The target was the HTH-type transcriptional regulator YazB from Bacillales.

Target sequence: MEKFDLAPRIRAFRKLKGYTQTELAEKMGVSVSIIGAIERGTRHADAKTLNRIAEVLGLDPDEIGTPGSARKEWNS

Starting nanobody, numbered sequentially along the chain: QVQLAESGGGLVQPGGSLRLSCSASGGFSSFLVVGWYRQAPGKQRELVASILMISGSMTNYADSVKGRFTISRDNVEKRVYLEMNNLKPEDTAVYYCNADSRRGDYWGQGTQVTVSS

Predicted starting complex, target first:
């Protein structure tokens, strides 16, 4: 199910909150290249990383990592 | 190539209202988030309001415009709007639409908003 892939969701929420990749990386204590790779989907963001992203962005981790269990709108 | 076009700017008295519109060639279906930014003379460009395009209608606002500005989208007309109410002289700026995709972001050319008596 590709509609709500984690990588584009992370990028979307960062942009929604007005953070640059550099600003997010600084708040998290990681390199900007790690944020970029996560957003492109070339690096996996484990649960700890997702929780830190949500904390920095002021979001519930469920808003980023586990969209309402992919609501059944597309279950046919 | 994507082109963004803003409209709705102009001159308005303090307390007045304006509605900015942003359109994208080909619509907004490939974009993750759309935002309105502004830049006053001698100042840095700042985020004013943003709206998530890929899930729900989650929005974000700069503190200085909360309660006065509303960002929205119209999927039928394929536009993103910024409704600006109770305008103040400090809202005077060029307003830019920004639309972000996986391949990068795009900017409009800007529309001038001037709030002056």
């Amino acid at each position: 199910m590709e509609k709500f892939d984690l990588a584009p969701r992370i990028r979307a929420f960062r942009k929604l909150k007005g953070y640059t990749q550099t600003e997010l990386a600084e708040k998290m204590g990681v390199s900007v290249s790690i944020i970029g790779a996560i957003e492109r989907g070339t690096r996996h963001a484990d649960a700890k990383t997702l929780n830190r992203i949500a904390e920095v962005l002021g979001l519930d981790p469920d808003e980023i990592g586990t969209p309402g269990s992919a609501r059944k709108e597309w279950n046919s | 190539q994507v082109q963004l076009a803003e409209s709705g700017g102009g001159l308005v008295q303090p307390g007045g209202s304006l509605r900015l519109s942003c359109s994208a060639s080909g619509g907004f279906s490939s974009f993750l988030v759309v935002g309105w930014y502004r830049q006053a003379p001698g100042k840095q460009r700042e985020l004013v309001a943003s709206i998530l395009m890929i899930s729900g209608s989650m929005t974000n606002y700069a503190d200085s415009v909360k309660g006065r500005f509303t960002i929205s989208r119209d999927n039928v007309e394929k536009r993103v709007y910024l409704e600006m109410n109770n305008l103040k002289p400090e809202d005077t700026a060029v307003y830019y639409c920004n639309a972000d995709s996986r391949r990068g972001d795009y900017w409009g050319q800007g529309t001038q908003v001037t709030v002056s008596s």

Every structure described here, and every gain, loss or tie, was a computational estimate rather than a measurement.

The first variant was S50D + S101N. In the starting baseline, CDR2 Ser50 lay against target Leu16 and hydrogen-bonded to its backbone, while CDR3 Ser101 grazed target Arg11. The variant underperformed badly in silico, and no reliable binding mode emerged. A carboxylate beside a leucine may have been costly, though the substitutions were not separated.

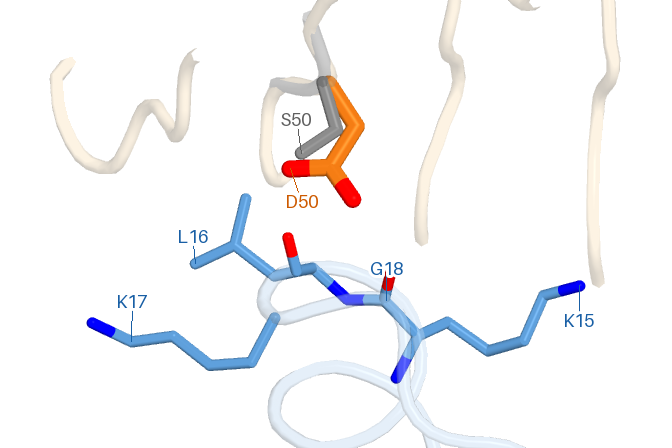
S50D, overlaid on the baseline pose near target Lys15, Leu16 and Lys17, with the old side chain gray, the new one orange and target residues blue. Each close-up shows one of several predicted models, with close polar atoms joined by dashes; the text follows the consensus of the predictions, so the two can differ.

S50K changed only the serine that bonded to target Leu16. It underperformed by a wide margin, and the model could not place the binder with confidence. A long, charged side chain was probably a poor replacement for a small hydroxyl so close to the target backbone.

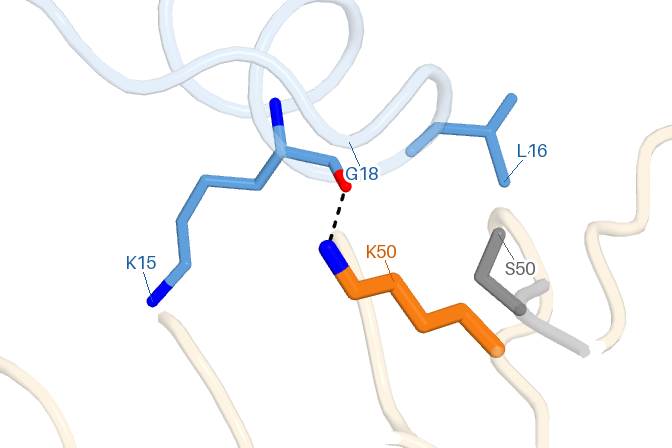
S50K beside target Lys15, Leu16 and Gly18.

V33I added a methyl group to a CDR1 valine resting on target Lys15 and Leu16. This variant underperformed. Ile33 kept Leu16 but traded Lys15 for Ala12, perhaps because there was little room for extra bulk.

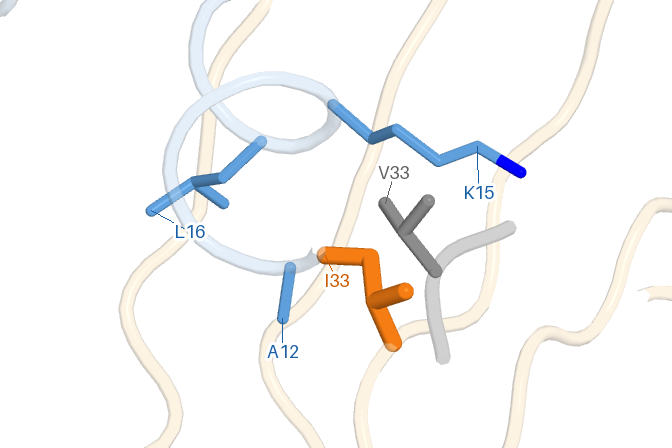
V33I with target Ala12, Lys15 and Leu16.

Next came S55T + D100R + R102L + D105Y. CDR2 Ser55 had no lasting contact. In CDR3, Asp100 formed salt bridges with target Arg11 and Lys15, Arg102 lay on Pro8, and Asp105 paired with Lys15. The variant fell far below the baseline in silico and had no dependable pose. Removing both acids and bringing an arginine to this basic patch was a plausible cause.

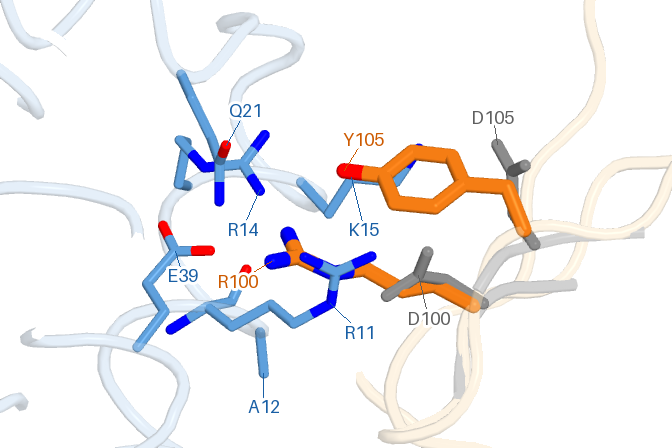
D100R and D105Y, overlaid on the baseline pose near target Arg11, Arg14 and Lys15.

S50G + L52R + S55D + G104K altered the serine on target Leu16, the CDR2 leucine on Phe13, the unengaged Ser55, and a CDR3 glycine that brushed Arg11. It underperformed severely, leaving the binding mode unresolved. The missing hydroxyl, or new positive charges facing Phe13 and Arg11, could have been responsible.

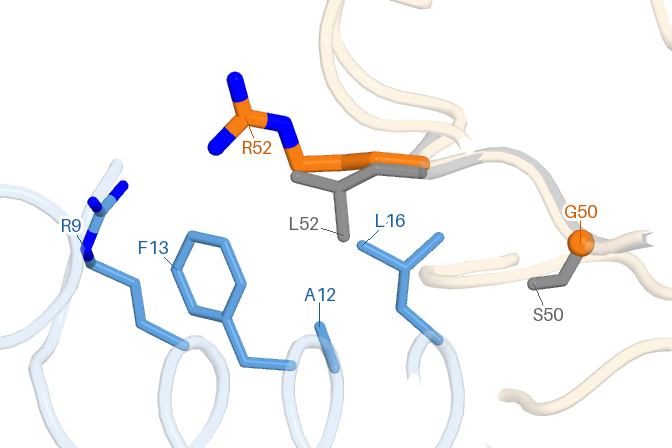
L52R and S50G, overlaid on the baseline pose near target Ala12, Phe13 and Leu16.

I54F replaced a CDR2 isoleucine that scarcely reached target Arg9. It outperformed the baseline in silico and was carried forward. The pose shifted, with Phe54 settling against target Arg9, Ala12 and Phe13, while binder Leu52 gained Leu16 and Met58 gained Leu59. The broad ring probably covered nonpolar helix surface that isoleucine had left open.

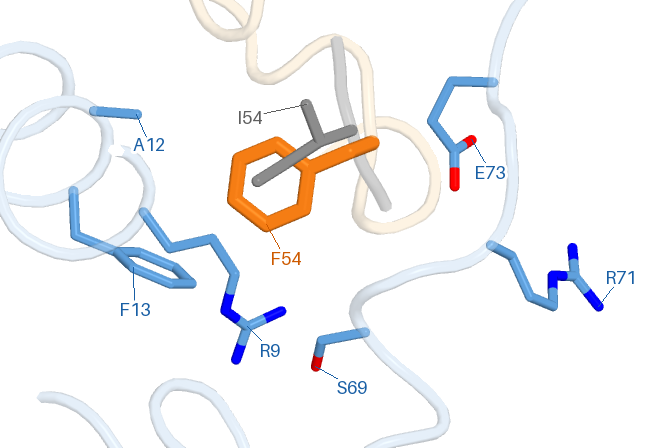
I54F near target Arg9, Ala12 and Phe13, with the old binder overlaid on the new pose.

S29I changed a CDR1 serine in glancing contact with target Trp74 and Ser76. The variant roughly matched the baseline and was not kept. Ile29 found no stable partner, so its added hydrophobicity apparently went unused.

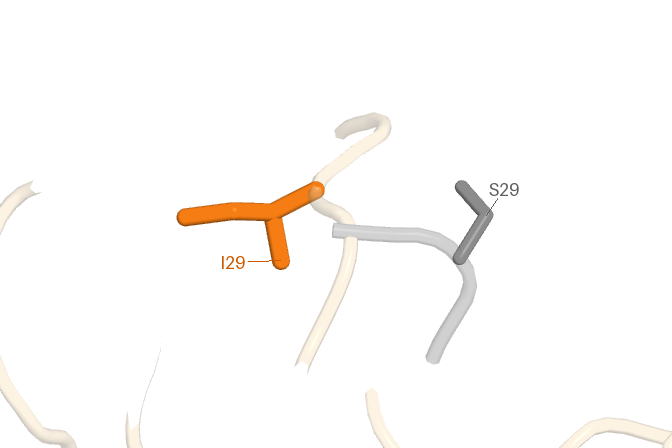
S29I, with the old binder overlaid on the new pose and no target residue close enough to draw.

In V33F + S50F + I51L + D105Q, the outgoing residues were Val33, now on target Ala12 and Leu16, Ser50 and the lightly touching Ile51 at Leu16, and Asp105, paired with Lys15. The variant underperformed heavily, with no trustworthy pose. The new rings may have crowded Leu16, and glutamine could not supply the salt bridge.

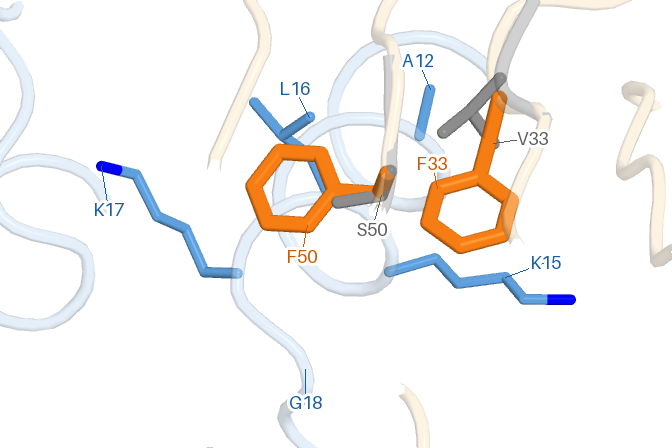
S50F and V33F, overlaid on the baseline pose near target Ala12, Lys15 and Leu16.

F54I + M58I removed the ring on target Arg9, Ala12 and Phe13, along with the CDR2 methionine on Leu16 and Leu59. It underperformed in silico. In a shifted pose, Ile54 moved to target Glu73 and Trp74, and Ile58 only skimmed Leu16. Binder Ser101 gained a backbone hydrogen bond to Arg11, but Leu52 lost its contact with Leu16 and Asp100 its packing on Arg11. Poorer coverage of the helix was the likely cost.

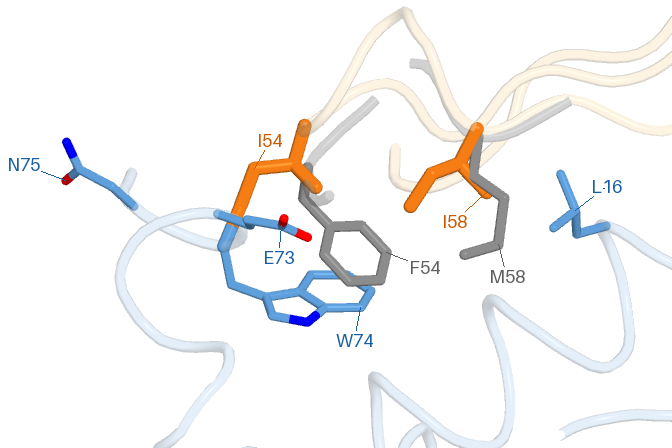
F54I and M58I near target Leu16, Glu73 and Trp74, with the old binder overlaid on the new pose.

S29D + M53L + M58I + R102E spanned the CDRs. Ser29 had grazed target Trp74 and Ser76, Met53 had rested on Trp74, and Met58 on Leu16 and Leu59. Arg102 had touched Pro8 and formed a salt bridge with Asp5. The variant outperformed the baseline and replaced it. As the pose shifted, the Asp29 backbone hydrogen-bonded to target Lys3, Leu53 disengaged, Ile58 met Glu63, and Glu102 lay on Phe4 and Pro8, despite the like charge of nearby Asp5. Binder Leu32 gained Phe4 and Arg9, and framework Leu47 reached Gly18. Closer engagement of the target's N-terminal segment may have outweighed the lost salt bridge, though no single substitution could be credited.

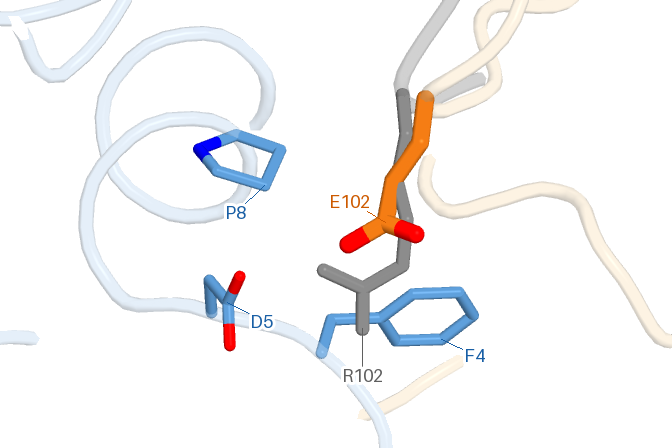
R102E near target Phe4, Asp5 and Pro8, with the old binder overlaid on the new pose.

S30R + S50F + G56D + I58N followed. Ser30 had brushed target Lys3 and Phe4, Ser50 had bonded to Leu16, Gly56 had been free, and Ile58 had touched Glu63. The variant underperformed sharply and docked differently. Phe50 covered target Ala12, Phe13 and Leu16 without the hydrogen bond, Asn58 grazed Arg9, and Arg30 and Asp56 found no steady partners. The added packing apparently did not make up for the disrupted arrangement.

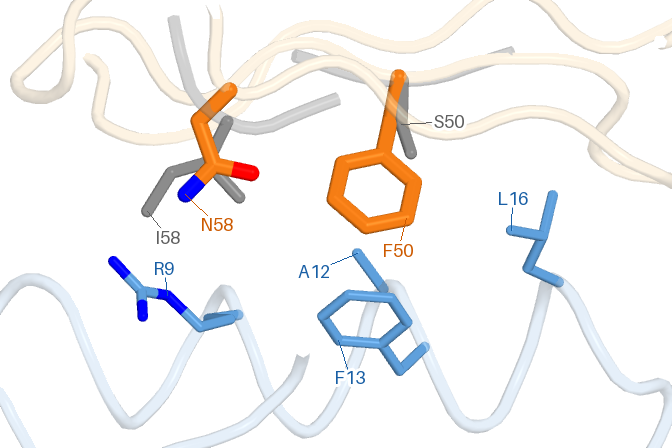
S50F and I58N near target Arg9, Phe13 and Leu16, with the old binder overlaid on the new pose.

S55G + I58M changed two CDR2 residues at target Glu63, which Ser55 had brushed and Ile58 had rested on. This variant outperformed the baseline in silico, and both substitutions were kept. Met58 returned to target Leu16 and Leu59, Gly55 had no lasting contact, and binder Leu47 left Gly18. Flexible methionine probably reached the leucines better than branched isoleucine, although the glycine might also have eased the loop.

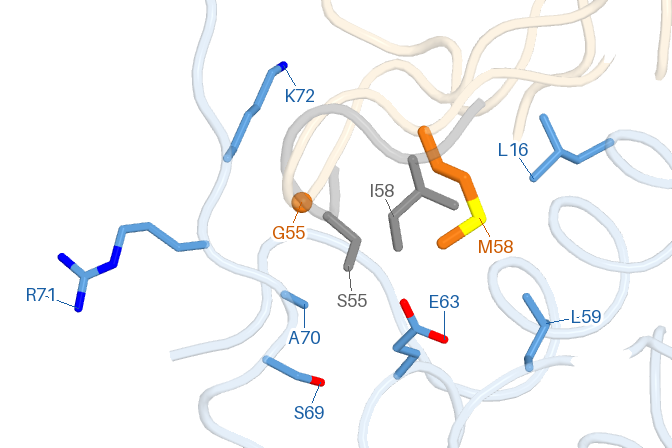
I58M and S55G with target Leu16, Leu59 and Glu63.

L52M + G55M + M58Y + D100K replaced Leu52 on target Ala12, Phe13 and Leu16, the free Gly55, Met58 on Leu16 and Leu59, and Asp100, paired with Arg11 and Lys15. It underperformed by a large margin. Met52 kept the same partners, Met55 met Arg9, Tyr58 moved to Phe13, and Lys100 lay on Lys15 with no salt bridges. The shifted binder gained contacts at target Lys15 and Lys17 but lost others at Lys3, Phe4 and Pro8. The charge reversal was a likely contributor.

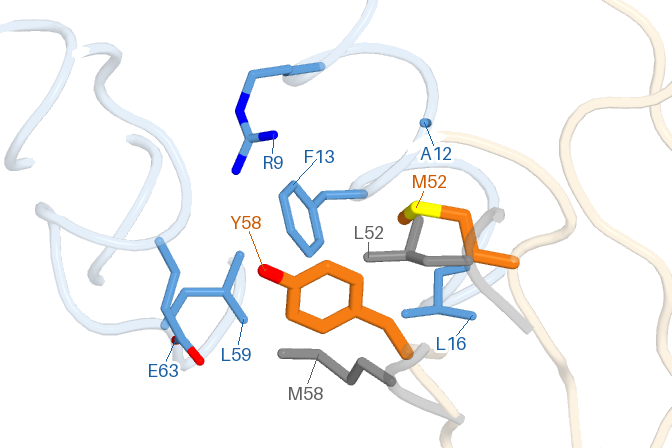
M58Y and L52M with target Phe13, Leu16 and Leu59.

D29Y + L32N altered CDR1, where the Asp29 backbone bonded to target Lys3 and Leu32 covered Phe4, Pro8, Arg9 and Ala12. The variant underperformed. Tyr29 turned to target Asn75, Asn32 hydrogen-bonded to Arg71, and binder Val33 regained Lys15. Binder Glu102 lost both Phe4 and its proximity to Asp5. A polar bond seemed a poor exchange for the leucine's nonpolar packing.

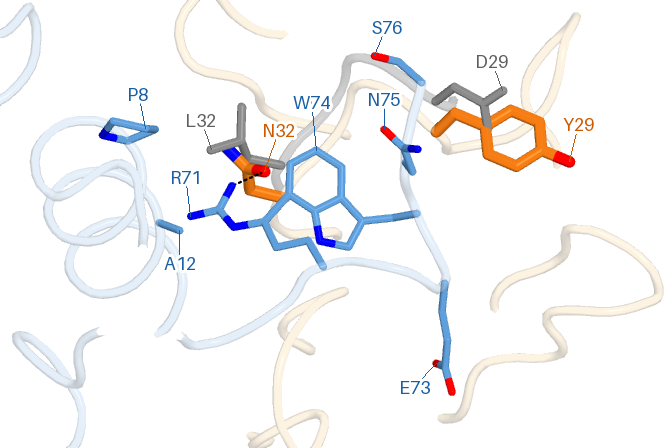
L32N and D29Y with target Pro8, Ala12, Arg71 and Asn75.

F54A + D100T shortened the residue lying on target Phe4, Arg9, Ala12 and Phe13 and neutralized the acid facing Arg11 and Lys15. In silico, it underperformed steeply. Ala54 hardly reached Arg9, and Thr100 touched Arg11 without a salt bridge. Binder Asp29, Leu32 and Leu52 lost Lys3, Phe4 and Ala12, respectively. Both packing and charge pairing probably suffered.

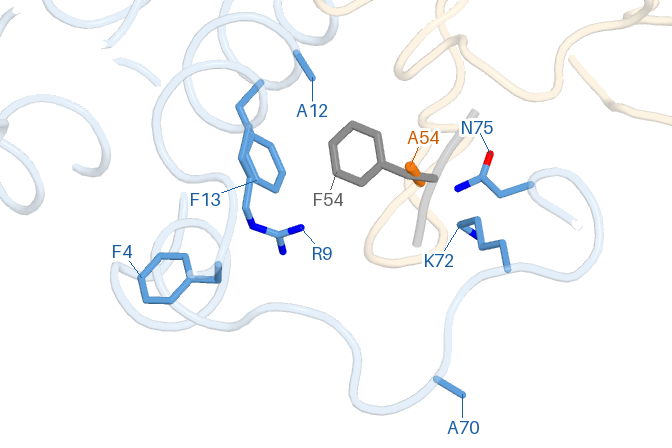
F54A with target Phe4, Arg9, Ala12 and Phe13.

S50E + G104N changed the serine bonded to target Leu16 and a glycine that no longer had a steady contact. The variant greatly underperformed, and no credible pose was found. As in every replacement of Ser50, loss of its snugly fitting hydroxyl was a possible cause.

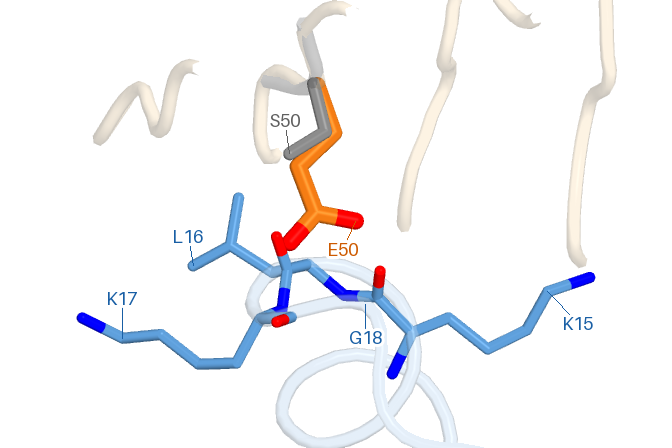
S50E, overlaid on the baseline pose near target Lys15, Leu16 and Lys17.

The best design carried S29D + M53L + I54F + S55G + R102E. It far outperformed the starting nanobody in silico and had a confidently predicted interface.

Final sequence: QVQLAESGGGLVQPGGSLRLSCSASGGFDSFLVVGWYRQAPGKQRELVASILLFGGSMTNYADSVKGRFTISRDNVEKRVYLEMNNLKPEDTAVYYCNADSERGDYWGQGTQVTVSS

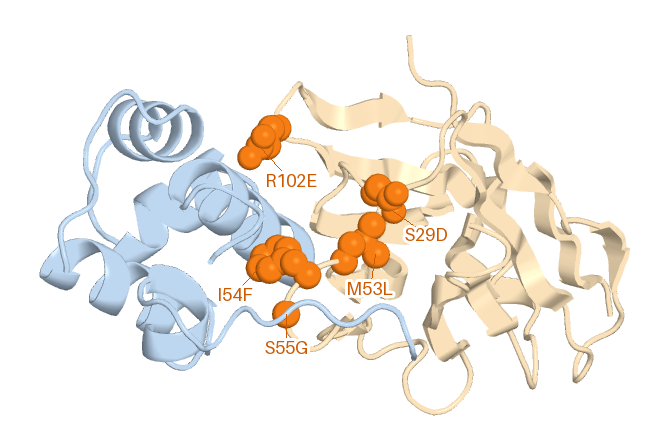
The final complex, with the target pale blue, the binder pale orange and side chains differing from the start as orange spheres.

The predictions favored nonpolar coverage of target Phe4, Pro8, Ala12, Phe13, Leu16 and Leu59, supplied by binder Leu32, a compact Val33, Leu52, an aromatic Phe54 and a flexible Met58. Small, polar Ser50 and framework Asn60 hydrogen-bonded to the target's Leu16 backbone. Acidic Asp100 and Asp105 matched the basic patch of target Arg11 and Lys15, with binder Asn98 also bonding to Lys15. The predictions argued against replacing Ser50 or enlarging Val33. Mostly on the evidence of combined substitutions, they also disfavored shrinking Phe54, making Leu32 polar, and neutralizing or reversing the charge of Asp100 and Asp105.